Mutational analysis of a nanobody designed against ferrous iron transport protein A

The target was ferrous iron transport protein A from Celerinatantimonas.

Target sequence: MTNQATQTGAPQTIKQMQLGNQAVIIKINGTFQQIQRIQMLGLRKGGHIKVVHGPGRRGAVVQSGGARIALGKEIIEQIEVTPINVQEDQTR

Starting nanobody, numbered sequentially rather than by an antibody scheme: QVQLVETGGGLVQPGGSLRLSCTASGFTVRNNVMTWYRQAPGKQRELVAVILSRTNQTNYTDSVRGRFTISRDNTKNMVYLQMNSLKPEDTAVYYCNVVTSDSWGQGTQVTVSS

Here is the predicted structure of the unmutated complex.
């Protein structure tokens, strides 16, 4: 697939990222308690993350602000993101 | 307190252009990720465009890429959405927001119709 895979009109989430991709968190879905737990891990709307493991059936590990945070399979579907283009080389 | 006021919507023919404005107060747009969303009747609100803090990197949903441009003016604390080559499917209420806010303004209606 060469196109975005968010076919049902659903926004992109961590589950749809690839290993090594970076993104900004746009929205955190879930119950109030789930959202608080995610925020206590250091993940908040506007925060930058990089996928350092997964995503997969067991979830993903993201890097945020120098910390590595393990996220379960349910949580990676709840965190909506927008991609960050990595800094391009400066040869031009 | 955070406030966002959208203006600039209207009725326009297909192929036309509009520029939406968003006036922010209670925070600075310079230091924040700013977004435009839209909601057509009977549909869920969808992300249209994002402008990231610091680098001014922009991202767009596929249906508007190449036609819409998000920008900001840090001295006026404003965000803009320039919409070119408008199509009937762009008809919606458009909302500006800062990524950290769960509150939405009234939005501005854009109607693209012959």
């Amino acid at each position: 697939m060469t196109n975005q895979a968010t076919q049902t009109g659903a926004p992109q989430t961590i589950k749809q990222m690839q290993l090594g991709n970076q993104a900004v968190i746009i929205k955190i879905n879930g119950t109030f308690q789930q959202i608080q737990r995610i925020q206590m891990l250091g993940l908040r709307k506007g925060g930058h993350i990089k996928v350092v493991h997964g995503p997969g059936r067991r979830g993903a590990v993201v890097q945020s602000g120098g910390a590595r945070i393990a996220l379960g399979k349910e949580i990676i579907e709840q965190i909506e993101v927008t991609p960050i283009n990595v800094q391009e080389d400066q040869t031009r | 307190q955070v406030q966002l006021v959208e203006t600039g919507g209207g009725l326009v023919q297909p192929g036309g252009s509009l520029r939406l404005s968003c006036t922010a107060s209670g925070f600075t747009v310079r230091n924040n990720v700013m977004t435009w969303y839209r909601q057509a009747p009977g549909k869920q609100r969808e992300l249209v465009a994002v402008i990231l803090s610091r680098t001014n990197q922009t991202n767009y949903t596929d249906s508007v890429r190449g036609r819409f441009t998000i920008s900001r003016d840090n001295t006026k604390n404003m965000v803009y959405l320039q919409m070119n080559s408008l199509k009937p499917e762009d008809t919606a209420v458009y909302y500006c927001n800062v990524v950290t806010s769960d509150s939405w303004g009234q939005g501005t209606q854009v109607t693209v119709s012959s």

All structures and outcomes described here are computed predictions, unsupported by any measurement of affinity.

1. The mutation Asp102→Glu, in the binder's CDR3, made the modelled interface deteriorate sharply. Asp102 had formed a salt bridge with target Lys45, whereas the mutant could not be placed reliably on the target. Since glutamate keeps the charge, its extra methylene may have carried the carboxylate beyond the best position for pairing. The starting design remained the incumbent.

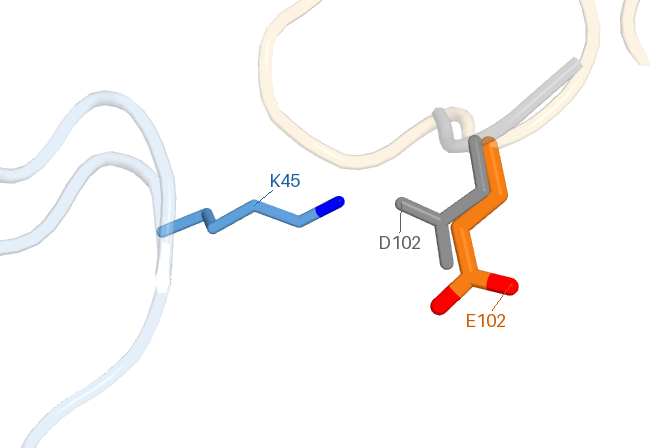
Asp102→Glu overlaid on the earlier pose near target Lys45, with the old side chain gray, the new one orange and target residues blue. Throughout, dashed lines are the polar contacts of just the one model drawn; the discussion ignores those that don't recur across predictions.

2. With Val33→Gln in CDR1, the modelled interface deteriorated severely. The valine had only grazed target Val24 and Ile26, yet its replacement left the binding mode uncertain. A longer, polar side chain was probably hard to accommodate beside these hydrophobic strand residues, and the mutant was discarded.

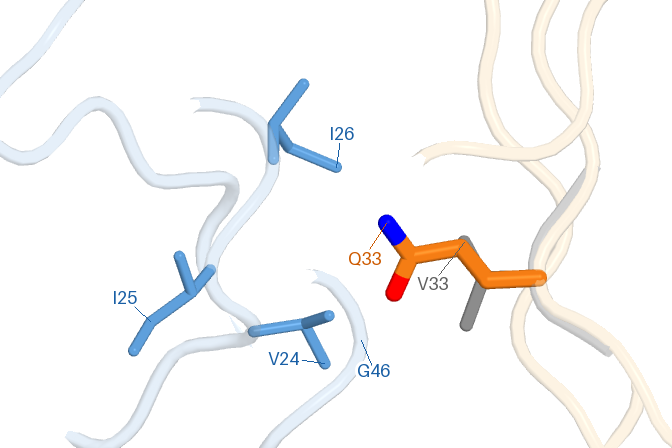
Val33→Gln overlaid on the earlier pose, with target Val24, Ile25, Ile26 and Gly46.

3. Thr100→Ser in CDR3 caused a large deterioration of the modelled interface and was not retained. Thr100 had made only marginal contact with target Lys45, which hardly explains why the mutant lacked a dependable pose. The branched threonine may have helped to shape the loop.

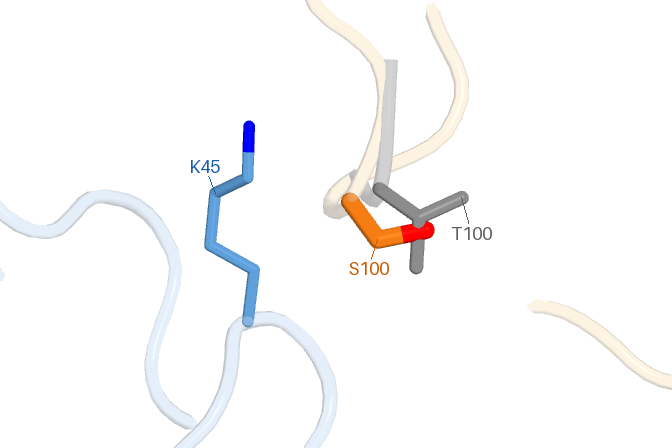
Thr100→Ser overlaid on the earlier pose, beside target Lys45.

4. When Val99→Ile was introduced in CDR3, the modelled interface deteriorated greatly. Val99 had packed against target Ile26 and Lys45, and no convincing complex was obtained with isoleucine. Both side chains are hydrophobic and β-branched, which suggests that the site had little room for another carbon. Valine was kept.

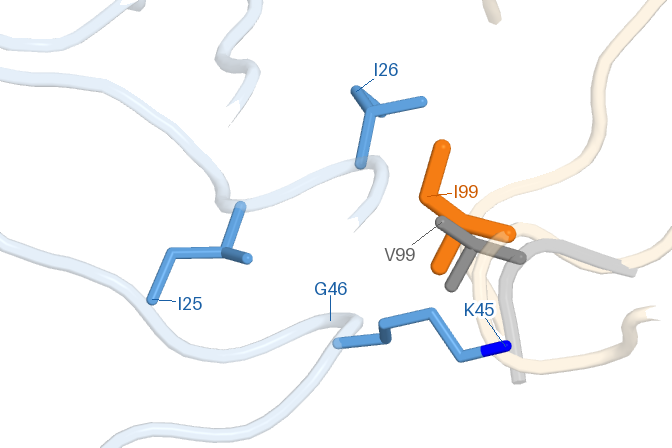
Val99→Ile overlaid on the earlier pose, with target Ile25, Ile26, Lys45 and Gly46.

5. Gln57→Ala, in CDR2, led to a steep deterioration of the modelled interface. The glutamine had hydrogen-bonded to the backbone of target Pro83 and Asn85 while resting against Ile84. Alanine has neither the reach nor the amide for these interactions, which plausibly explains why its pose was unresolved. The incumbent was unchanged.

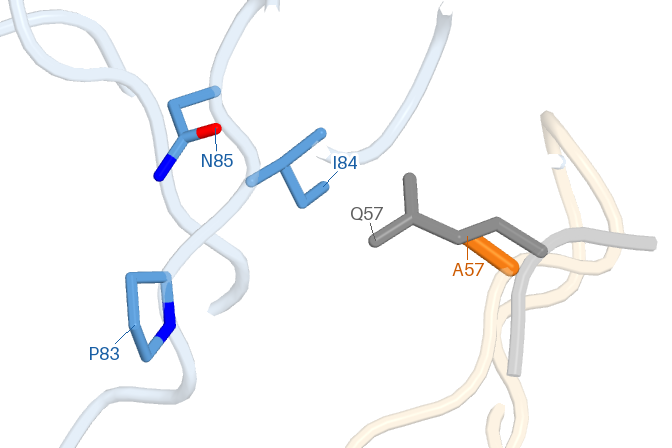
Gln57→Ala beside target Pro83, Ile84 and Asn85.

6. The modelled interface deteriorated with Leu52→Ala in CDR2, although less drastically than in the preceding mutants. Leu52 had lain against target Val24 and Ile84, and the alanine mutant gave no trustworthy pose. A lone methyl group was presumably too little to cover this hydrophobic patch, and the mutation was dropped.

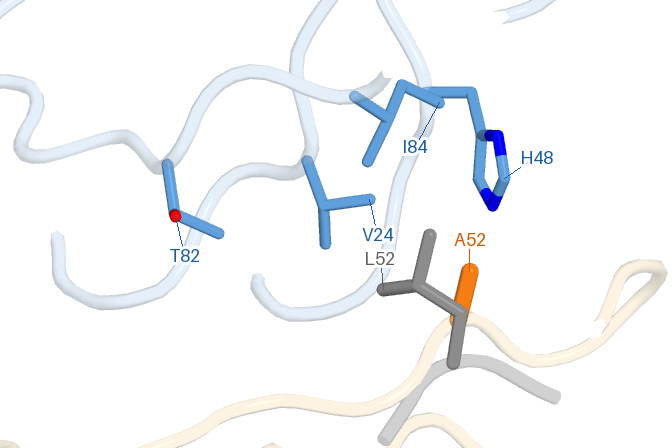
Leu52→Ala with target Val24, His48, Thr82 and Ile84.

7. Gln57→Tyr in CDR2 also made the modelled interface deteriorate severely. No reliable arrangement replaced the one in which glutamine had engaged target Pro83, Ile84 and Asn85. Tyrosine offers bulk and a hydroxyl, but its rigid ring probably could not reproduce the fit of a flexible amide against the backbone. The starting design still stood.

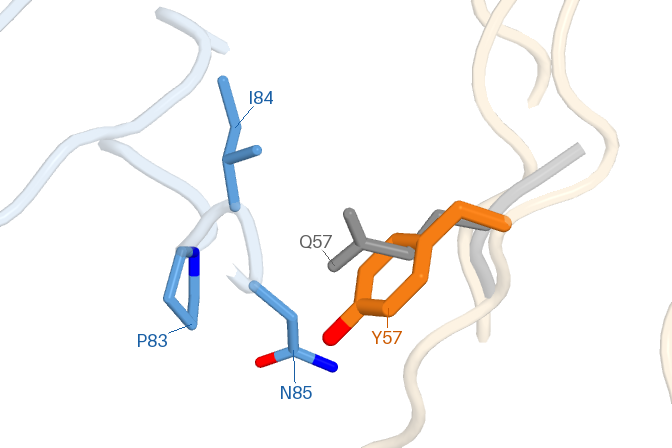
Gln57→Tyr overlaid on the earlier pose, with target Pro83, Ile84 and Asn85.

8. With Asn59→Ser in CDR2, the modelled interface improved greatly. Asn59 had hydrogen-bonded to target Thr82 and the backbone of Pro83, whereas Ser59 packed against Thr82 and bonded to the backbone of Gly9. The pose shifted, bringing binder Leu47 against target Pro11, binder Val50 against target Ile26 and binder Gln57 against target Thr8. The smaller side chain apparently allowed a closer fit with the target's N-terminal segment. This mutant became the incumbent.

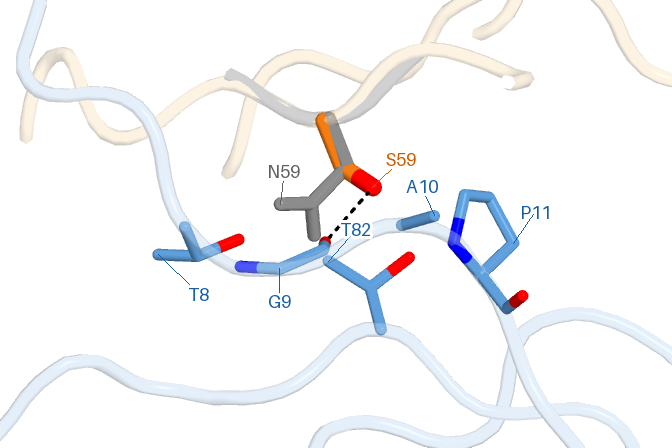
Asn59→Ser with the old binder overlaid on the new pose, among target Thr8, Gly9, Ala10, Pro11 and Thr82.

9. Thr55→Ile in CDR2 improved the modelled interface and was carried forward. Neither residue touched the target consistently, so direct contacts did not explain the gain. Elsewhere, binder Gln57 gained a hydrogen bond to the backbone of target Pro83, binder Ser59 exchanged packing on target Thr82 for a hydrogen bond, and binder Arg65 lost its bond to target Gln7. A small adjustment of the loop may have been responsible.

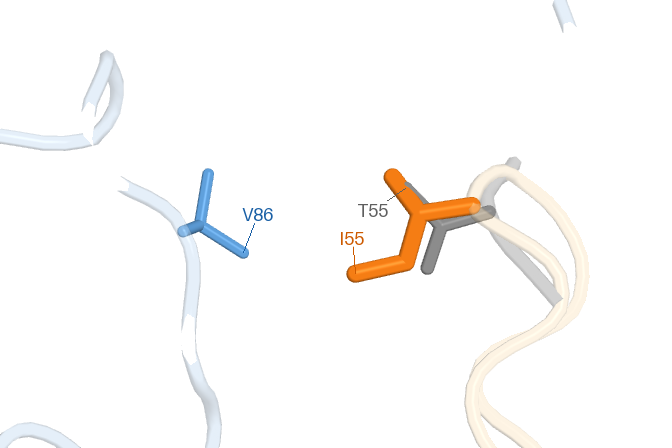
Thr55→Ile near target Val86.

10. Leu52→Met in CDR2 left the modelled interface essentially level with the incumbent's. Leucine now packed only on target Ile84, while methionine also reached Val24 and Thr82. Binder Ser59 regained packing on target Thr82, and binder Arg65 its bond to target Gln7. However, binder Gln57 lost its packing on target Thr6 and Ile84 and its bond to the Pro83 backbone. The gains and losses seemed to cancel, and leucine stayed.

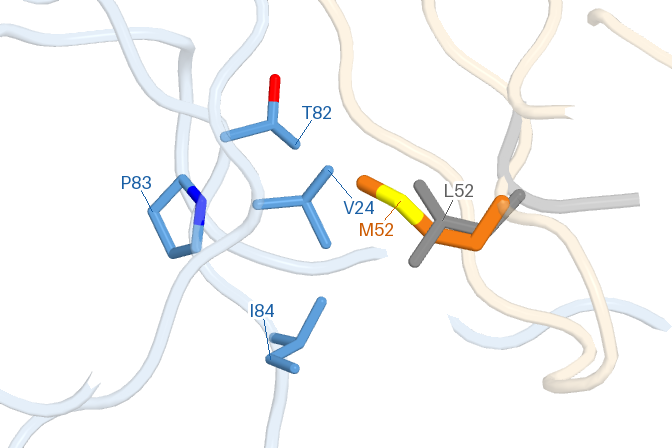
Leu52→Met with target Val24, Thr82, Pro83 and Ile84.

11. After Asn56→Asp in CDR2, the modelled interface deteriorated. Aspartate preserved the packing on target Ala5 and the main-chain hydrogen bond with Thr6, but lost the bond to the Asn3 backbone, perhaps because a carboxylate cannot donate as an amide does. Binder Gln57 also lost its contacts with target Pro83 and Ile84. New packing of binder Leu47 on target Ile26 and of binder Gln57 on target Asn85 evidently did not compensate, and the mutant was rejected.

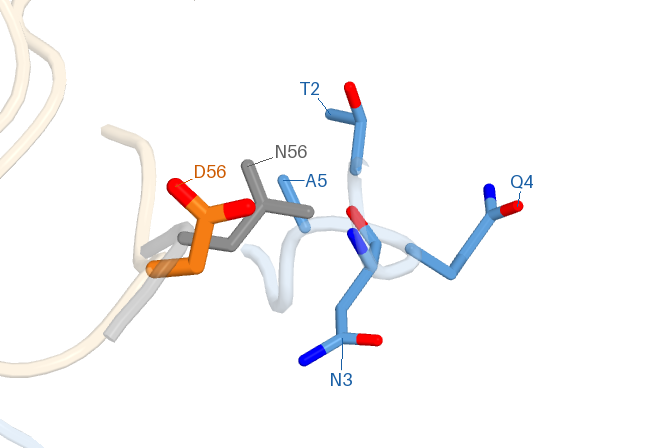
Asn56→Asp beside target Thr2, Asn3, Gln4 and Ala5.

12. A large deterioration of the modelled interface followed Gln57→Asn in CDR2. In the incumbent, Gln57 packed on target Thr6, Thr8 and Ile84 and bonded to the backbone of Pro83 and Asn85, linking the two terminal segments. The mutant could not be positioned with confidence. Together with the alanine and tyrosine results, this suggested that both the amide and its reach mattered, and glutamine was retained.

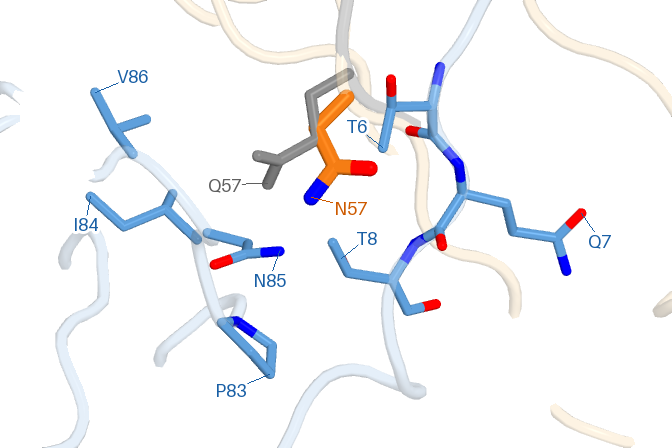
Gln57→Asn overlaid on the earlier pose, with target Thr6 to Thr8 and Pro83 to Val86.

13. Ser59→Asp in CDR2 made the modelled interface deteriorate steeply. Serine had hydrogen-bonded to target Thr82 and the Gly9 backbone, while aspartate yielded no credible pose. It restored roughly the bulk of the original asparagine and added a charge, both probably unwelcome in this confined, neutral site. The incumbent kept Ser59.

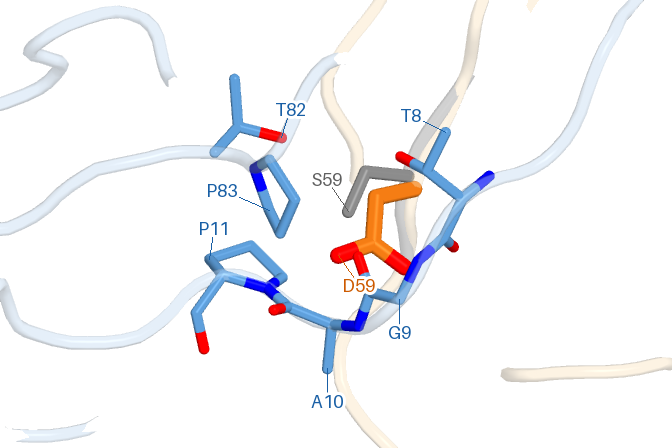
Ser59→Asp overlaid on the earlier pose, with target Thr8 to Pro11, Thr82 and Pro83.

14. Under Leu52→Val in CDR2, the modelled interface improved. Where leucine had packed on target Ile84, valine only brushed Thr82 and Ile84, and binder Ile55 came to rest on Ile84. Binder Gln57 gave up its contacts with target Thr6, Pro83 and Ile84 but packed on Asn85, and binder Arg65 bonded again to target Gln7. A compact hydrophobic residue may have let its neighbours settle more favourably, although the contacts did not establish this. The mutant became the incumbent.

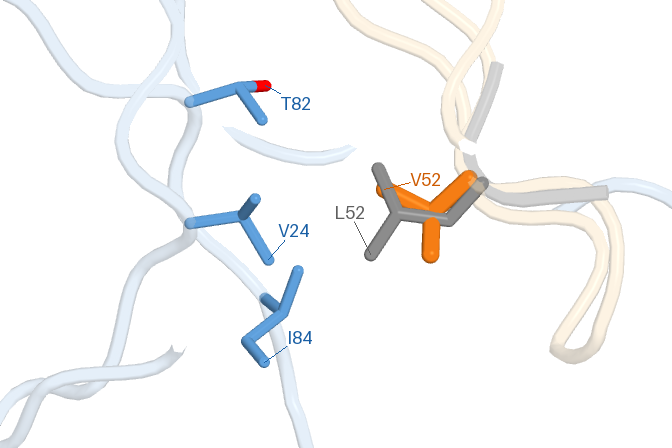
Leu52→Val with target Val24, Thr82 and Ile84.

15. Val50→Thr in CDR2 brought a deterioration of the modelled interface. Valine had packed on target Ile26 and Thr82. Threonine kept the Thr82 contact and added a hydrogen bond to it, but no longer packed on Ile26. Although binder Val52 and Gln57 both gained packing on target Ile84, the hydroxyl appeared to be a poor exchange for a methyl group beside Ile26. The mutation was not adopted.

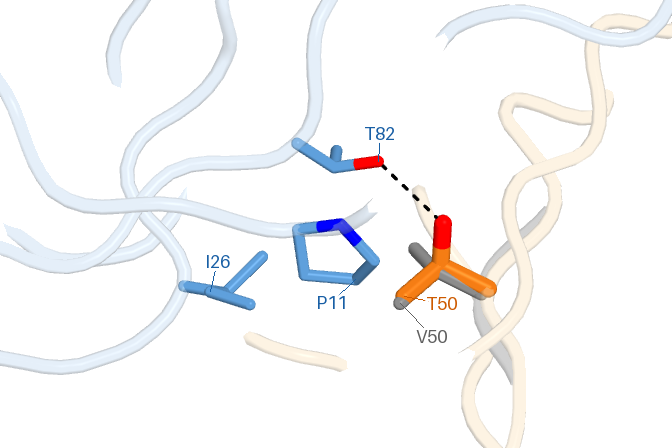
Val50→Thr with target Pro11, Ile26 and Thr82.

16. The modelled interface deteriorated sharply with Val52→Gly in CDR2. Valine had touched target Thr82 and Ile84 only lightly, yet without it the pose became indeterminate. As with alanine, too little side chain probably remained to fill the space, and glycine may also have loosened the loop. Val52 was kept.

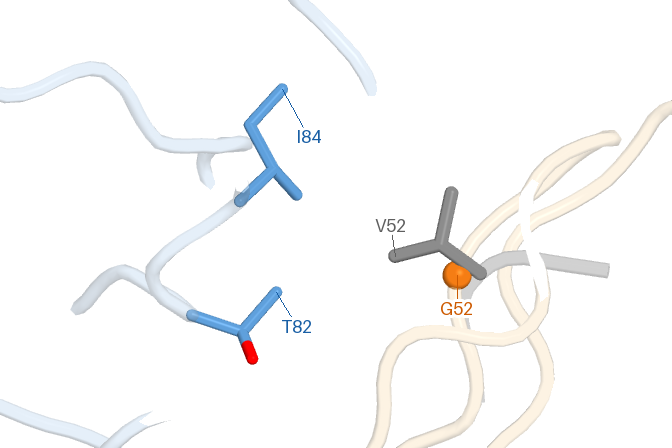
Val52→Gly overlaid on the earlier pose, with target Thr82 and Ile84.

17. For Thr58→Lys in CDR2, the deterioration of the modelled interface was large. The main chain of Thr58 had paired with those of target Thr6 and Thr8 and had also bonded to the Thr8 side chain. Lysine retained only the main-chain pairing with Thr8. Binder Asn56 lost its contacts with target Asn3, Gln4 and Ala5, although binder Gln57 gained packing on target Ile84. Threonine favours an extended backbone, so its replacement may have let the target's N-terminal segment peel away. The incumbent stood.

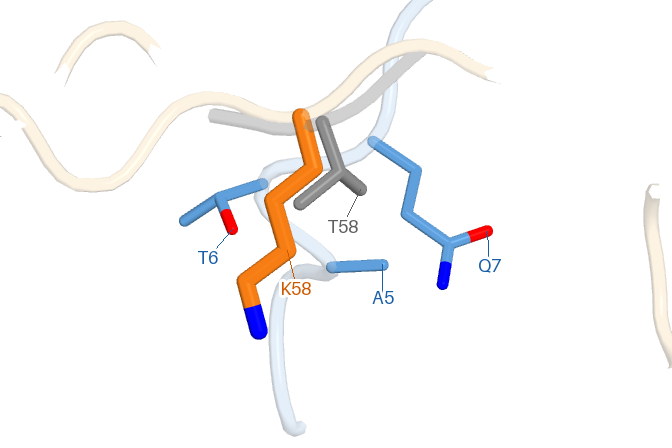
Thr58→Lys beside target Ala5, Thr6 and Gln7.

18. Val99→Gln in CDR3 caused the modelled interface to deteriorate greatly and was discarded. Val99 had still been packing on target Ile26 and Lys45, and the mutant had no well-defined pose. Hydrophobic isoleucine and polar glutamine were thus both unfavourable, suggesting a limit on size at this site.

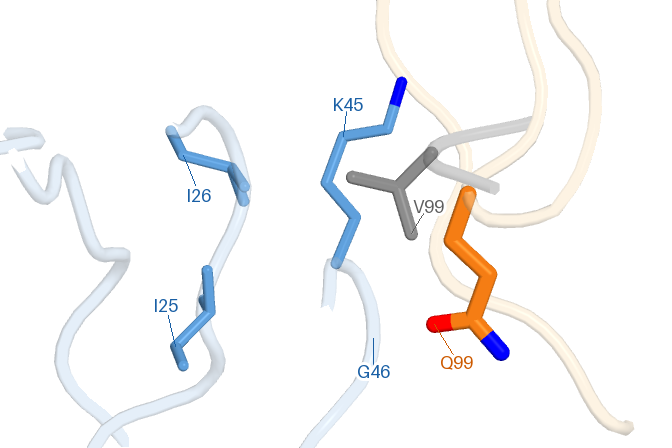
Val99→Gln overlaid on the earlier pose, with target Ile25, Ile26, Lys45 and Gly46.

The best design overall was mutant 14, which combined Asn59→Ser, Thr55→Ile and Leu52→Val. Its modelled interface was confidently predicted and greatly improved over that of the starting design.

Final nanobody sequence: QVQLVETGGGLVQPGGSLRLSCTASGFTVRNNVMTWYRQAPGKQRELVAVIVSRINQTSYTDSVRGRFTISRDNTKNMVYLQMNSLKPEDTAVYYCNVVTSDSWGQGTQVTVSS

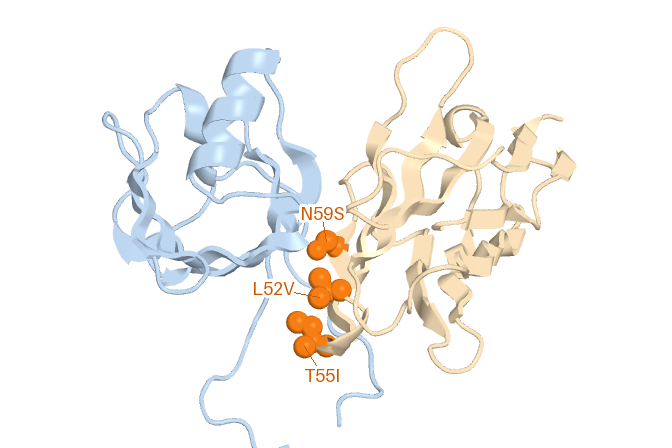
The final complex, with the target pale blue, the binder pale orange and the side chains that differ from the start as orange spheres.

Taken together, the predictions favoured a binder whose CDR2 lay between the target's two terminal segments. Binder Asn56 and Thr58 held target residues Asn3 to Thr8, largely through backbone hydrogen bonds, while binder Gln57 bridged target Thr8 and Asn85. Position 59 was best served by a small, neutral hydroxyl side chain able to bond to target Thr8, Gly9 and Thr82. Binder framework residues Leu47, Tyr60 and Arg65 supported this arrangement at target Pro11, Gln7 and Ala10.

Around target Ile26, Thr82 and Ile84, the predictions favoured hydrophobic residues of modest size, namely valine at binder positions 33, 50, 52 and 99 and isoleucine at 55. Near target Lys45 they preferred aspartate at 102 and threonine at 100. They disfavoured new charges at 56, 58 and 59, polar replacements at 33 and 50, enlargement at 99 and 102, truncation of 52 to alanine or glycine, and every tested substitute for Gln57.